An aspartate stands among leucines and an isoleucine on one helix of the target, a negative charge in an otherwise oily stretch. The target is an IrrE N-terminal-like domain-containing protein from Brachybacterium, possibly a single domain of it, and the binder is a nanobody. Every structure and outcome here is a computed prediction, untested by experiment.

The target sequence is: MRPPEIIDAALPEGILGYTDGVSRIWLDRELTAVDRRVVLDHELIHYVRGHRGHCIAVVEHGIDREVALGLIHLDDLGEAAAWSEHVVVIAEELDVMPETVIDRLHALTPGERAVLRARLTDAHWVA

The starting nanobody is: QVQLVESGGGSVQPGGSLRLSCVVSGYTDSINFNGWFRQVPGKGLEWVSGILRSSGSTYYADSVKGRFTISQDNAKNTVYLQMNSLKPEDTAMYYCAALGLDDSGTKFYWYWGKGTQVTVSS

Modelled complex:
Amino acid sequence: MRPPEIIDAALPEGILGYTDGVSRIWLDRELTAVDRRVVLDHELIHYVRGHRGHCIAVVEHGIDREVALGLIHLDDLGEAAAWSEHVVVIAEELDVMPETVIDRLHALTPGERAVLRARLTDAHWVA
Amino acid sequence: QVQLVESGGGSVQPGGSLRLSCVVSGYTDSINFNGWFRQVPGKGLEWVSGILRSSGSTYYADSVKGRFTISQDNAKNTVYLQMNSLKPEDTAMYYCAALGLDDSGTKFYWYWGKGTQVTVSS
């Protein structure tokens, strides 16, 4: 496996990134700088695992979860959520996509959820 | 304007250990991924390990899982590869690489070190 070439391209609607798992990663040319980082991390995981083309939903959700766990530490989530309960505002504070925040919230363990609830009086959105 | 300097290569007997270091300088905030690659003369480049700089998530080629550990020290802008249980098959030139934005800030580009030799032999 060689280092992938990163190509900016006009991708089909609804596709943010793509990899052949062999030599290349394509990123949609209209992605924002924040979105490019998140999408690149996602495609790099596909690439280093040798995934080619279409992966089933379980694989895609697993990679989304992995990206979210890696990018959003529990303490940082708690700090951002202390200032705002709105997912878009939290995502801006954490330099990730709103979807990444949602994925992180879905990945909370019962212990992590209890820590957040104790920290935040308005944490009802966490559930 | 990213520069990478590897160190820590050398000769070791089978079963031994080495730690490679890669000091990264220049526009380090633009780096998304650091990796280690290796090459035996006359062969293609082989990916060894990588770390996502923003998250700290780590990935390994199957041939090195359980034996090699990649890590980073962001305060020192240094990436490490701890290599344990070394085998003769691990003998290669080891290159540190970084995937980051180019000088224009618009495209991702690979930056490479000059390499450090690792030799595993009796």

Residues are numbered sequentially along each chain, without an antibody numbering scheme. The aspartate is the target's Asp41, beside Leu40, Leu44 and Ile45. All three binding loops of the nanobody, CDR1, CDR2 and CDR3, meet this helix, while framework residues and CDR3's Trp110 cover the target's N-terminus. Each candidate carries mutations in the nanobody and is compared with the working design, the best so far.

What does Asp29Pro/Asn32Ser/Ser54Arg do to the starting design? In CDR1, Asp29 has no steady contact, while Asn32 rests on the target's Leu40 and hydrogen-bonds to Asp41. Ser54 in CDR2 only grazes Asp41 and Leu71.

The result is a large predicted gain, and this candidate becomes the working design. Arg54 lies against the target's Leu71 and Asp95 and hydrogen-bonds to the backbone of Leu94 and Asp95. Pro29 makes no steady contact, Ser32 merely brushes Leu40 and Asp41, and framework Trp47 loses a backbone hydrogen bond to the target's Met1. A long, positive side chain reaching an acidic loop is the likeliest source of the gain, though the three mutations are not tested separately.

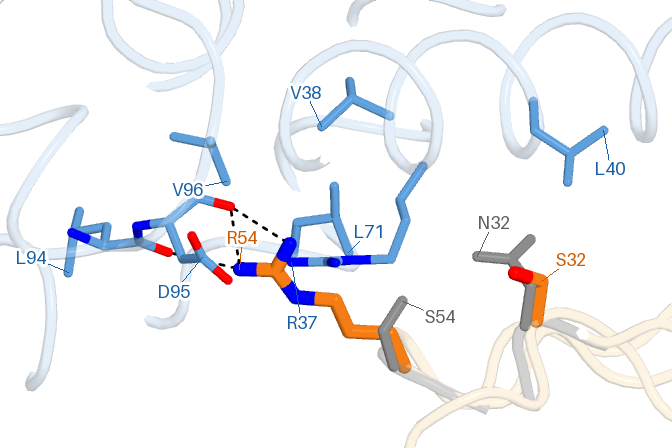
Ser54Arg and Asn32Ser near the target's Leu40, Leu71, Leu94 and Asp95, with old side chains in gray, new ones in orange and target residues in blue. Here and below, any dashes link polar atoms that lie close in one sampled model; the text goes by what most predictions agree on, which may be fewer bonds.

How does Ser32Tyr/Arg54Ser/Gly100Thr compare? Ser32 sits lightly by the target's Leu40 and Asp41, Arg54 holds the Asp95 loop, and Gly100 in CDR3 has no steady partner.

This candidate is predicted to bind far worse, and the complex cannot be modelled with confidence. Serine is presumably too short to replace the arginine's hydrogen bonds, but a bulky tyrosine or the loss of a flexible glycine could also contribute.

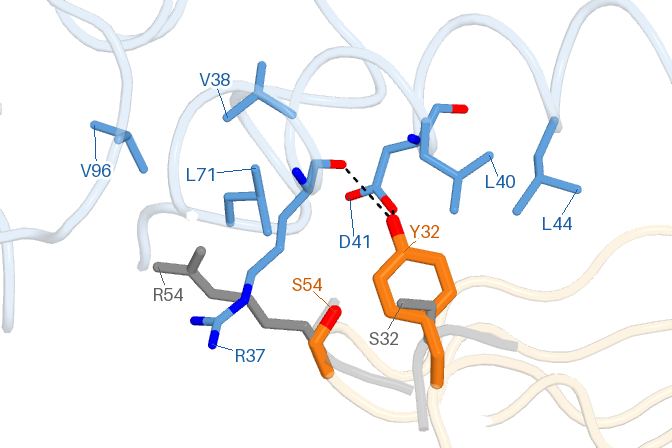
Arg54Ser and Ser32Tyr with the target's Arg37, Leu40, Asp41 and Leu71.

What follows from Phe33Glu/Arg54Thr/Phe108Leu? Phe33 in CDR1 leans on the target's Leu44, Arg54 reaches Leu71 and Asp95, and Phe108 in CDR3 lies across Ile6, Leu27 and Leu40.

It comes out far behind in the prediction, with no reliable placement on the target. Each mutation is suspect: glutamate brings charge to a hydrophobic contact, threonine lacks arginine's reach, and leucine offers less surface than a ring.

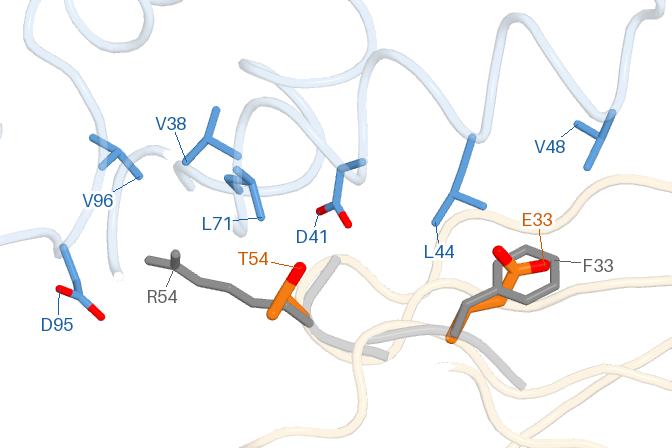
Arg54Thr and Phe33Glu, laid onto the working design's pose, near the target's Asp41, Leu44, Leu71 and Asp95.

Where does Leu52Ser/Thr106Ile/Lys107Tyr lead? Leu52 in CDR2 nestles against the target's Asp41, Leu44 and Ile45. In CDR3, Thr106 skims Asp8 and Arg36, and Lys107 skims Asp8.

The predicted loss is large, and the binding arrangement becomes uncertain. Leu52 has the most contact to lose, so a small polar serine plausibly leaves the helix uncovered, although the CDR3 mutations may share the blame.

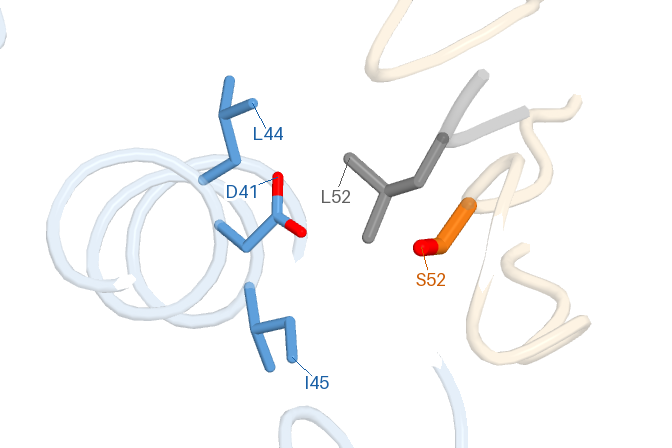
Leu52Ser beside the target's Asp41, Leu44 and Ile45.

What about Ser55Asp alone? This CDR2 serine sits against the target's Gly70.

The single mutation brings a large predicted loss and leaves no trustworthy model of the complex. Glycine has no side chain, so Ser55 approaches the helix backbone itself. Aspartate may be too large for that gap, and its charge may be unwelcome near the target's Glu66.

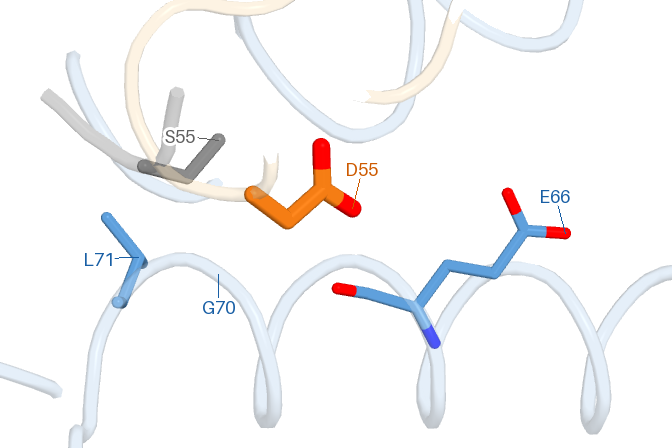
Ser55Asp with the target's Glu66, Gly70 and Leu71.

How does Leu52Arg fare? The leucine touches the target's acidic Asp41 as well as the hydrophobic Leu44 and Ile45.

Predicted binding is far worse, with no dependable pose. Arginine could in principle pair with Asp41, but the outcome suggests that a compact hydrophobic fit against the helix matters more here than an opposite charge.

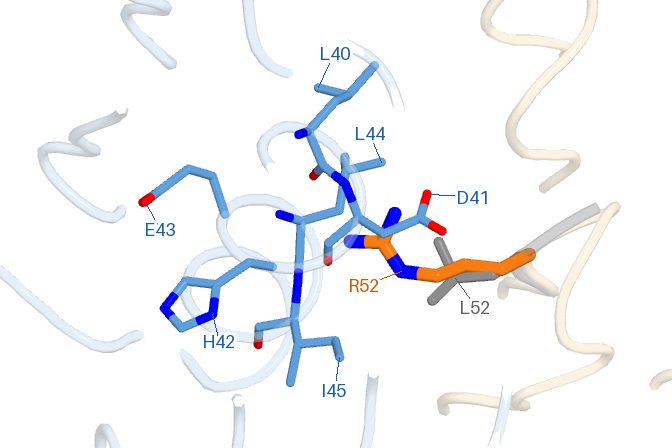
Leu52Arg, laid onto the working design's pose, beside the target's Leu40, Asp41, Leu44 and Ile45.

What happens with Leu99Ile/Phe108Ile/Trp110Phe, which keeps three CDR3 positions hydrophobic? Leu99 contacts the target's Ile6, Leu40 and Leu44, and Phe108 contacts Ile6, Leu27 and Leu40. Trp110 lies on Pro3 and Pro4 and hydrogen-bonds to the Pro4 backbone.

The candidate falls far behind in the prediction and cannot be placed confidently. Shape probably matters as well as oiliness: isoleucine branches nearer the backbone than leucine and has no flat ring, while phenylalanine lacks tryptophan's hydrogen-bond donor. Their separate effects are unknown.

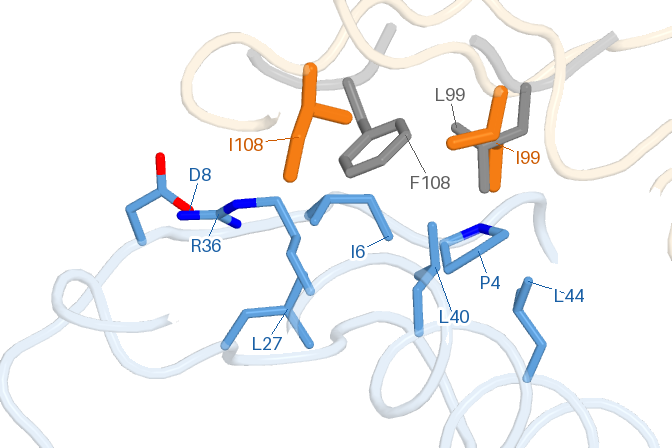
Phe108Ile and Leu99Ile among the target's Ile6, Leu27, Leu40 and Leu44.

How does CDR2 respond to Arg53Leu/Arg54Ser/Ser57Asn? Arg53 has no steady contact, Arg54 engages the target's Leu71, Leu94 and Asp95, and Ser57 grazes Gly70.

A large predicted loss follows. Ser54 hydrogen-bonds to the target's Asp41 but gives up the Asp95 loop, Leu53 finds no steady partner, and Asn57 only brushes Glu66 and Gly70. The nanobody's Trp47 regains its backbone bond to Met1. Those bonds apparently cannot make up for Arg54, whose removal is the clearest change at the interface.

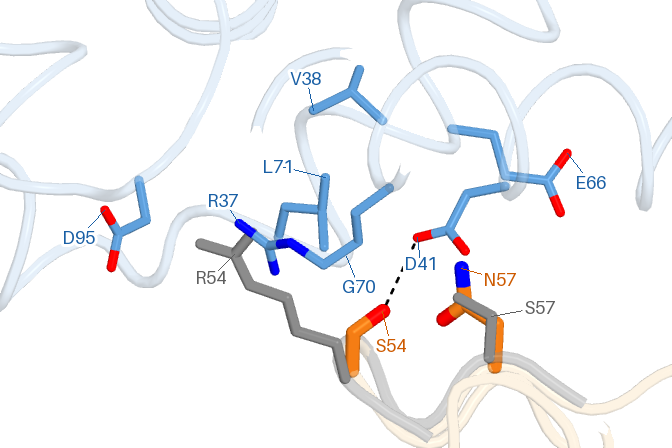
Arg54Ser and Ser57Asn with the target's Asp41, Glu66, Gly70, Leu71 and Asp95.

What is the effect of Ser104Asp? This CDR3 serine makes no steady contact with the target.

The prediction is essentially unchanged, and the working design keeps its serine. Asp104 also stays clear of the target, so its charge probably just faces water.

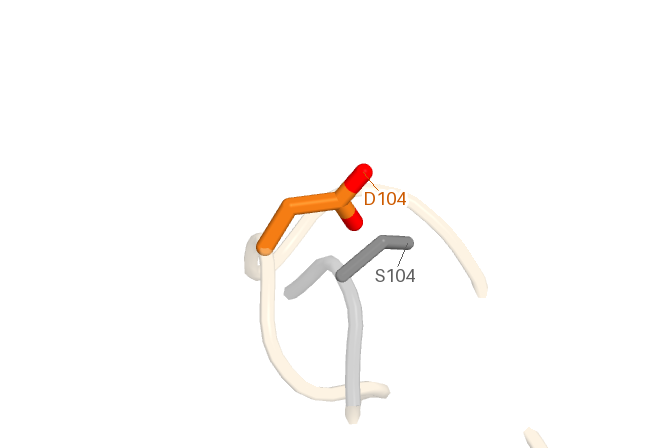
Ser104Asp, with no target residue close enough to be drawn.

What comes of Leu52Trp/Arg54Tyr/Lys107Asn? Leu52 covers the target's Asp41, Leu44 and Ile45, Arg54 holds the Asp95 loop, and Lys107 lightly touches Asp8.

This candidate is predicted to bind much worse. Trp52 keeps the leucine's partners and adds Val48, but Tyr54 only skims Gly70, and Asn107 only skims Asp8 and Arg36. The nanobody's Trp47 gains contacts with the target's Met1, Pro4 and Tyr47. Meanwhile, Tyr59 in CDR2 loses Ile45 and its hydrogen bond to Glu66, and Leu99 loses Leu44. The larger residue at 52 may shift the whole nanobody, compounding the loss of Arg54.

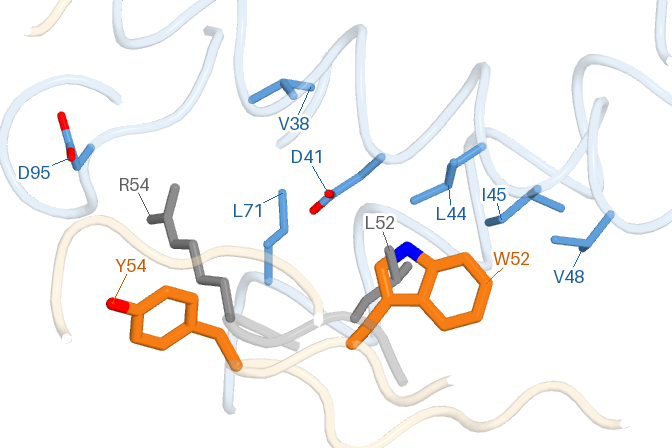
Leu52Trp and Arg54Tyr near the target's Asp41, Leu44, Ile45, Val48, Leu71 and Asp95.

What does Phe108Arg do by itself? The ring rests on the target's Ile6, Leu27 and Leu40.

It produces a large predicted loss, and no convincing pose emerges. Arginine likely puts a charge on a hydrophobic patch, close to the target's own positive Arg36. With no other mutation present, this candidate ties the loss directly to position 108.

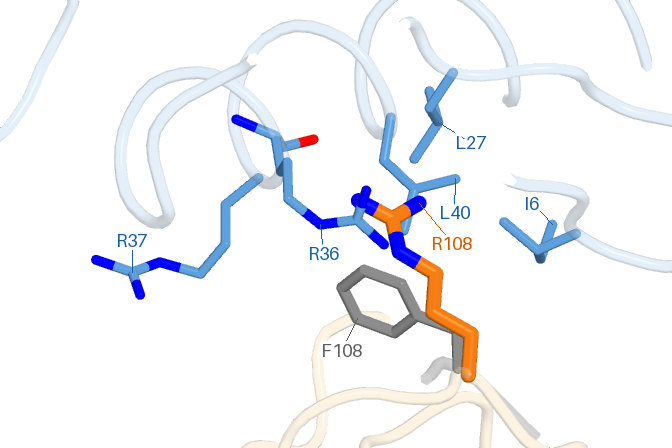
Phe108Arg, laid onto the working design's pose, with the target's Ile6, Leu27, Arg36 and Leu40.

And Ser55Trp? The serine's contact is again the target's Gly70.

Tryptophan comes out far behind in the prediction, leaving the complex's geometry in doubt. Since both an acid and a large neutral ring fare badly here, lack of room is the simplest shared explanation.

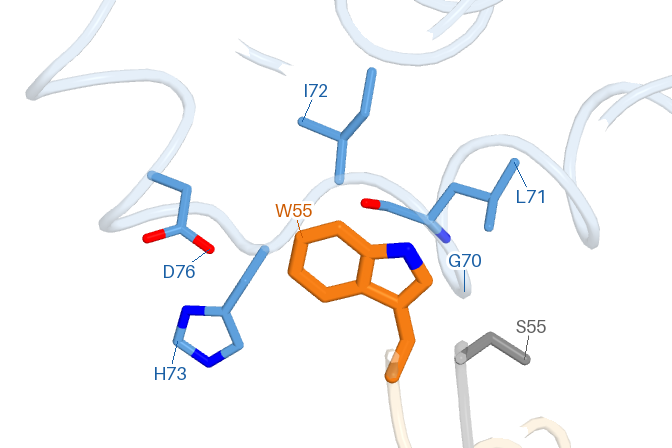
Ser55Trp near the target's Gly70, Leu71, Ile72 and His73.

What does Ser30Gly change? Ser30 lies in CDR1 and has no steady partner on the target.

The mutation gives a predicted gain and is carried into the working design, joining Pro29, Ser32 and Arg54. Gly30 only grazes the target's Arg37, but the backbone of neighbouring Ile31 now hydrogen-bonds to that arginine. Glycine allows backbone angles that other residues resist, which may let the loop settle into this contact.

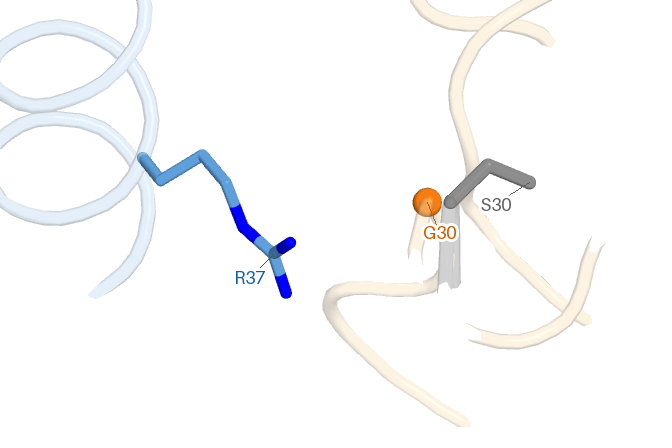
Ser30Gly beside the target's Arg37.

How does Ser32Met/Tyr59Phe/Phe108Tyr measure up? Ser32 brushes the target's Arg37, Leu40 and Asp41. Tyr59 lies on Ile45 and Val48 and hydrogen-bonds to Glu66, while Phe108 contacts Ile6, Leu27, Arg36 and Leu40.

The predicted loss is large. Met32 does press against Leu40, Asp41 and Leu44, but the nanobody's Leu99 loses Leu40. Phe59 keeps its hydrophobic partners without the bond to Glu66, and Tyr108 no longer touches Leu27. A hydroxyl seems useful at 59 and awkward at 108, and methionine may crowd Leu99, but none of these effects is isolated.

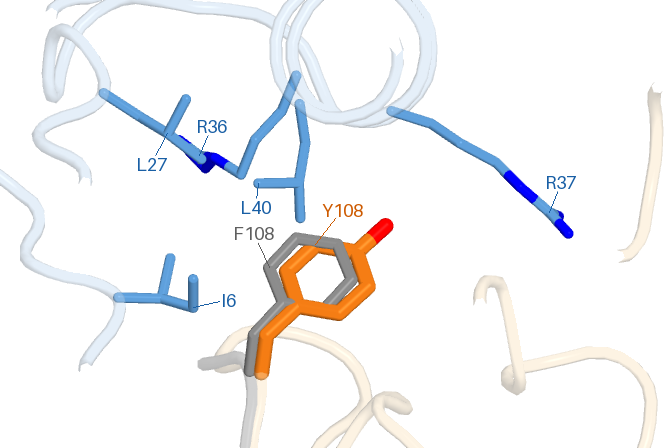
Phe108Tyr with the target's Ile6, Leu27, Arg36 and Leu40.

What results from Gly30Ser/Ser32Asn/Ser57Asn, which restores two starting residues? Gly30 grazes the target's Arg37, Ser32 grazes Arg37, Leu40 and Asp41, and Ser57 now has no steady contact.

The candidate is predicted to bind worse. Ser30 still brushes Arg37. Asn32 rests on Arg37 and Leu40 and hydrogen-bonds to Asp41 and the Arg37 backbone, while Asn57 bonds to the backbone of Glu66, a residue Tyr59 now also leans on. However, the nanobody's Ile31 loses its bond to Arg37, and Arg54 comes near that same positive residue. The lost backbone contact and the charge repulsion may outweigh the added hydrogen bonds.

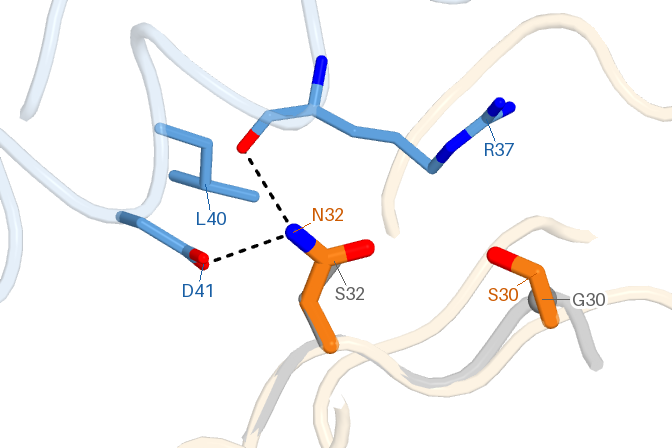
Ser32Asn and Gly30Ser near the target's Arg37, Leu40 and Asp41.

What does Ser32Gly/Ser55Lys/Tyr59Asn bring? Ser32 lightly touches the target's Arg37, Leu40 and Asp41, Ser55 sits against Gly70, and Tyr59 spans Ile45, Val48 and Glu66.

It lands far behind in the prediction, without a credible binding arrangement. Lysine probably meets the same shortage of space as the other replacements at 55, and asparagine lacks tyrosine's ring and reach. The glycine's share is unknown.

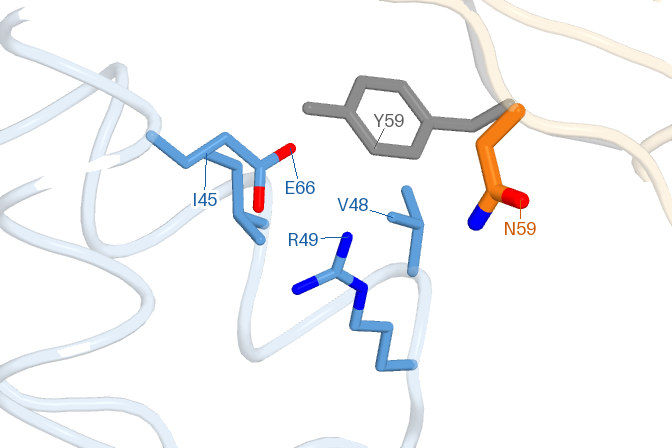
Tyr59Asn, laid onto the working design's pose, beside the target's Ile45, Val48, Arg49 and Glu66.

The best design overall is therefore Asp29Pro/Ser30Gly/Asn32Ser/Ser54Arg, which has a confidently modelled interface and is predicted to bind far better than the start.

Its sequence is: QVQLVESGGGSVQPGGSLRLSCVVSGYTPGISFNGWFRQVPGKGLEWVSGILRRSGSTYYADSVKGRFTISQDNAKNTVYLQMNSLKPEDTAMYYCAALGLDDSGTKFYWYWGKGTQVTVSS

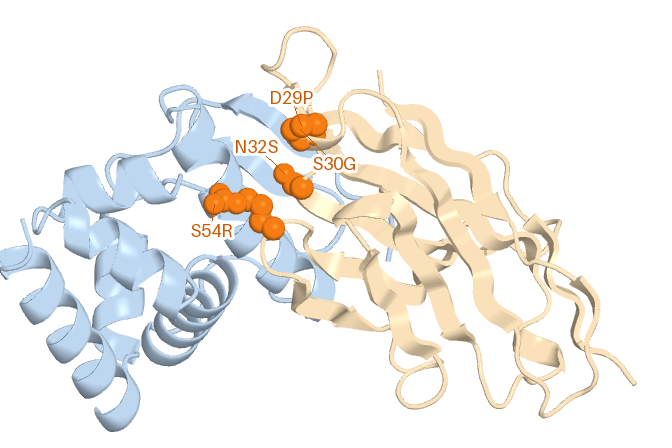
The whole final complex, with the target in pale blue, the nanobody in pale orange and side chains that differ from the start as orange spheres.

On this target, the predictions favor well-fitted hydrophobic side chains along the Asp41 helix and its neighbouring strands. The nanobody's Phe33, Leu52, Leu99 and Phe108 together cover the target's Ile6, Leu27, Leu40, Leu44 and Ile45, while the aromatic Phe37, Trp47, Trp110 and Trp112 cover its N-terminus. Around that core, they favor a long, positive arginine at 54 for the target's Leu94 and Asp95, a tyrosine at 59 that both packs and bonds to Glu66, and a small serine at 55 against Gly70. In CDR1, glycine at 30 is favored, in a loop where the backbones of Pro29 and Ile31 bond to the target's Arg37.

The predictions weigh against arginine at 52 or 108 and against bulk or charge at 55. Less directly, since those mutations come in groups, they discourage replacing Arg54, reshaping the hydrophobic residues of CDR3, or adding contacts that cost the interface ones it already has.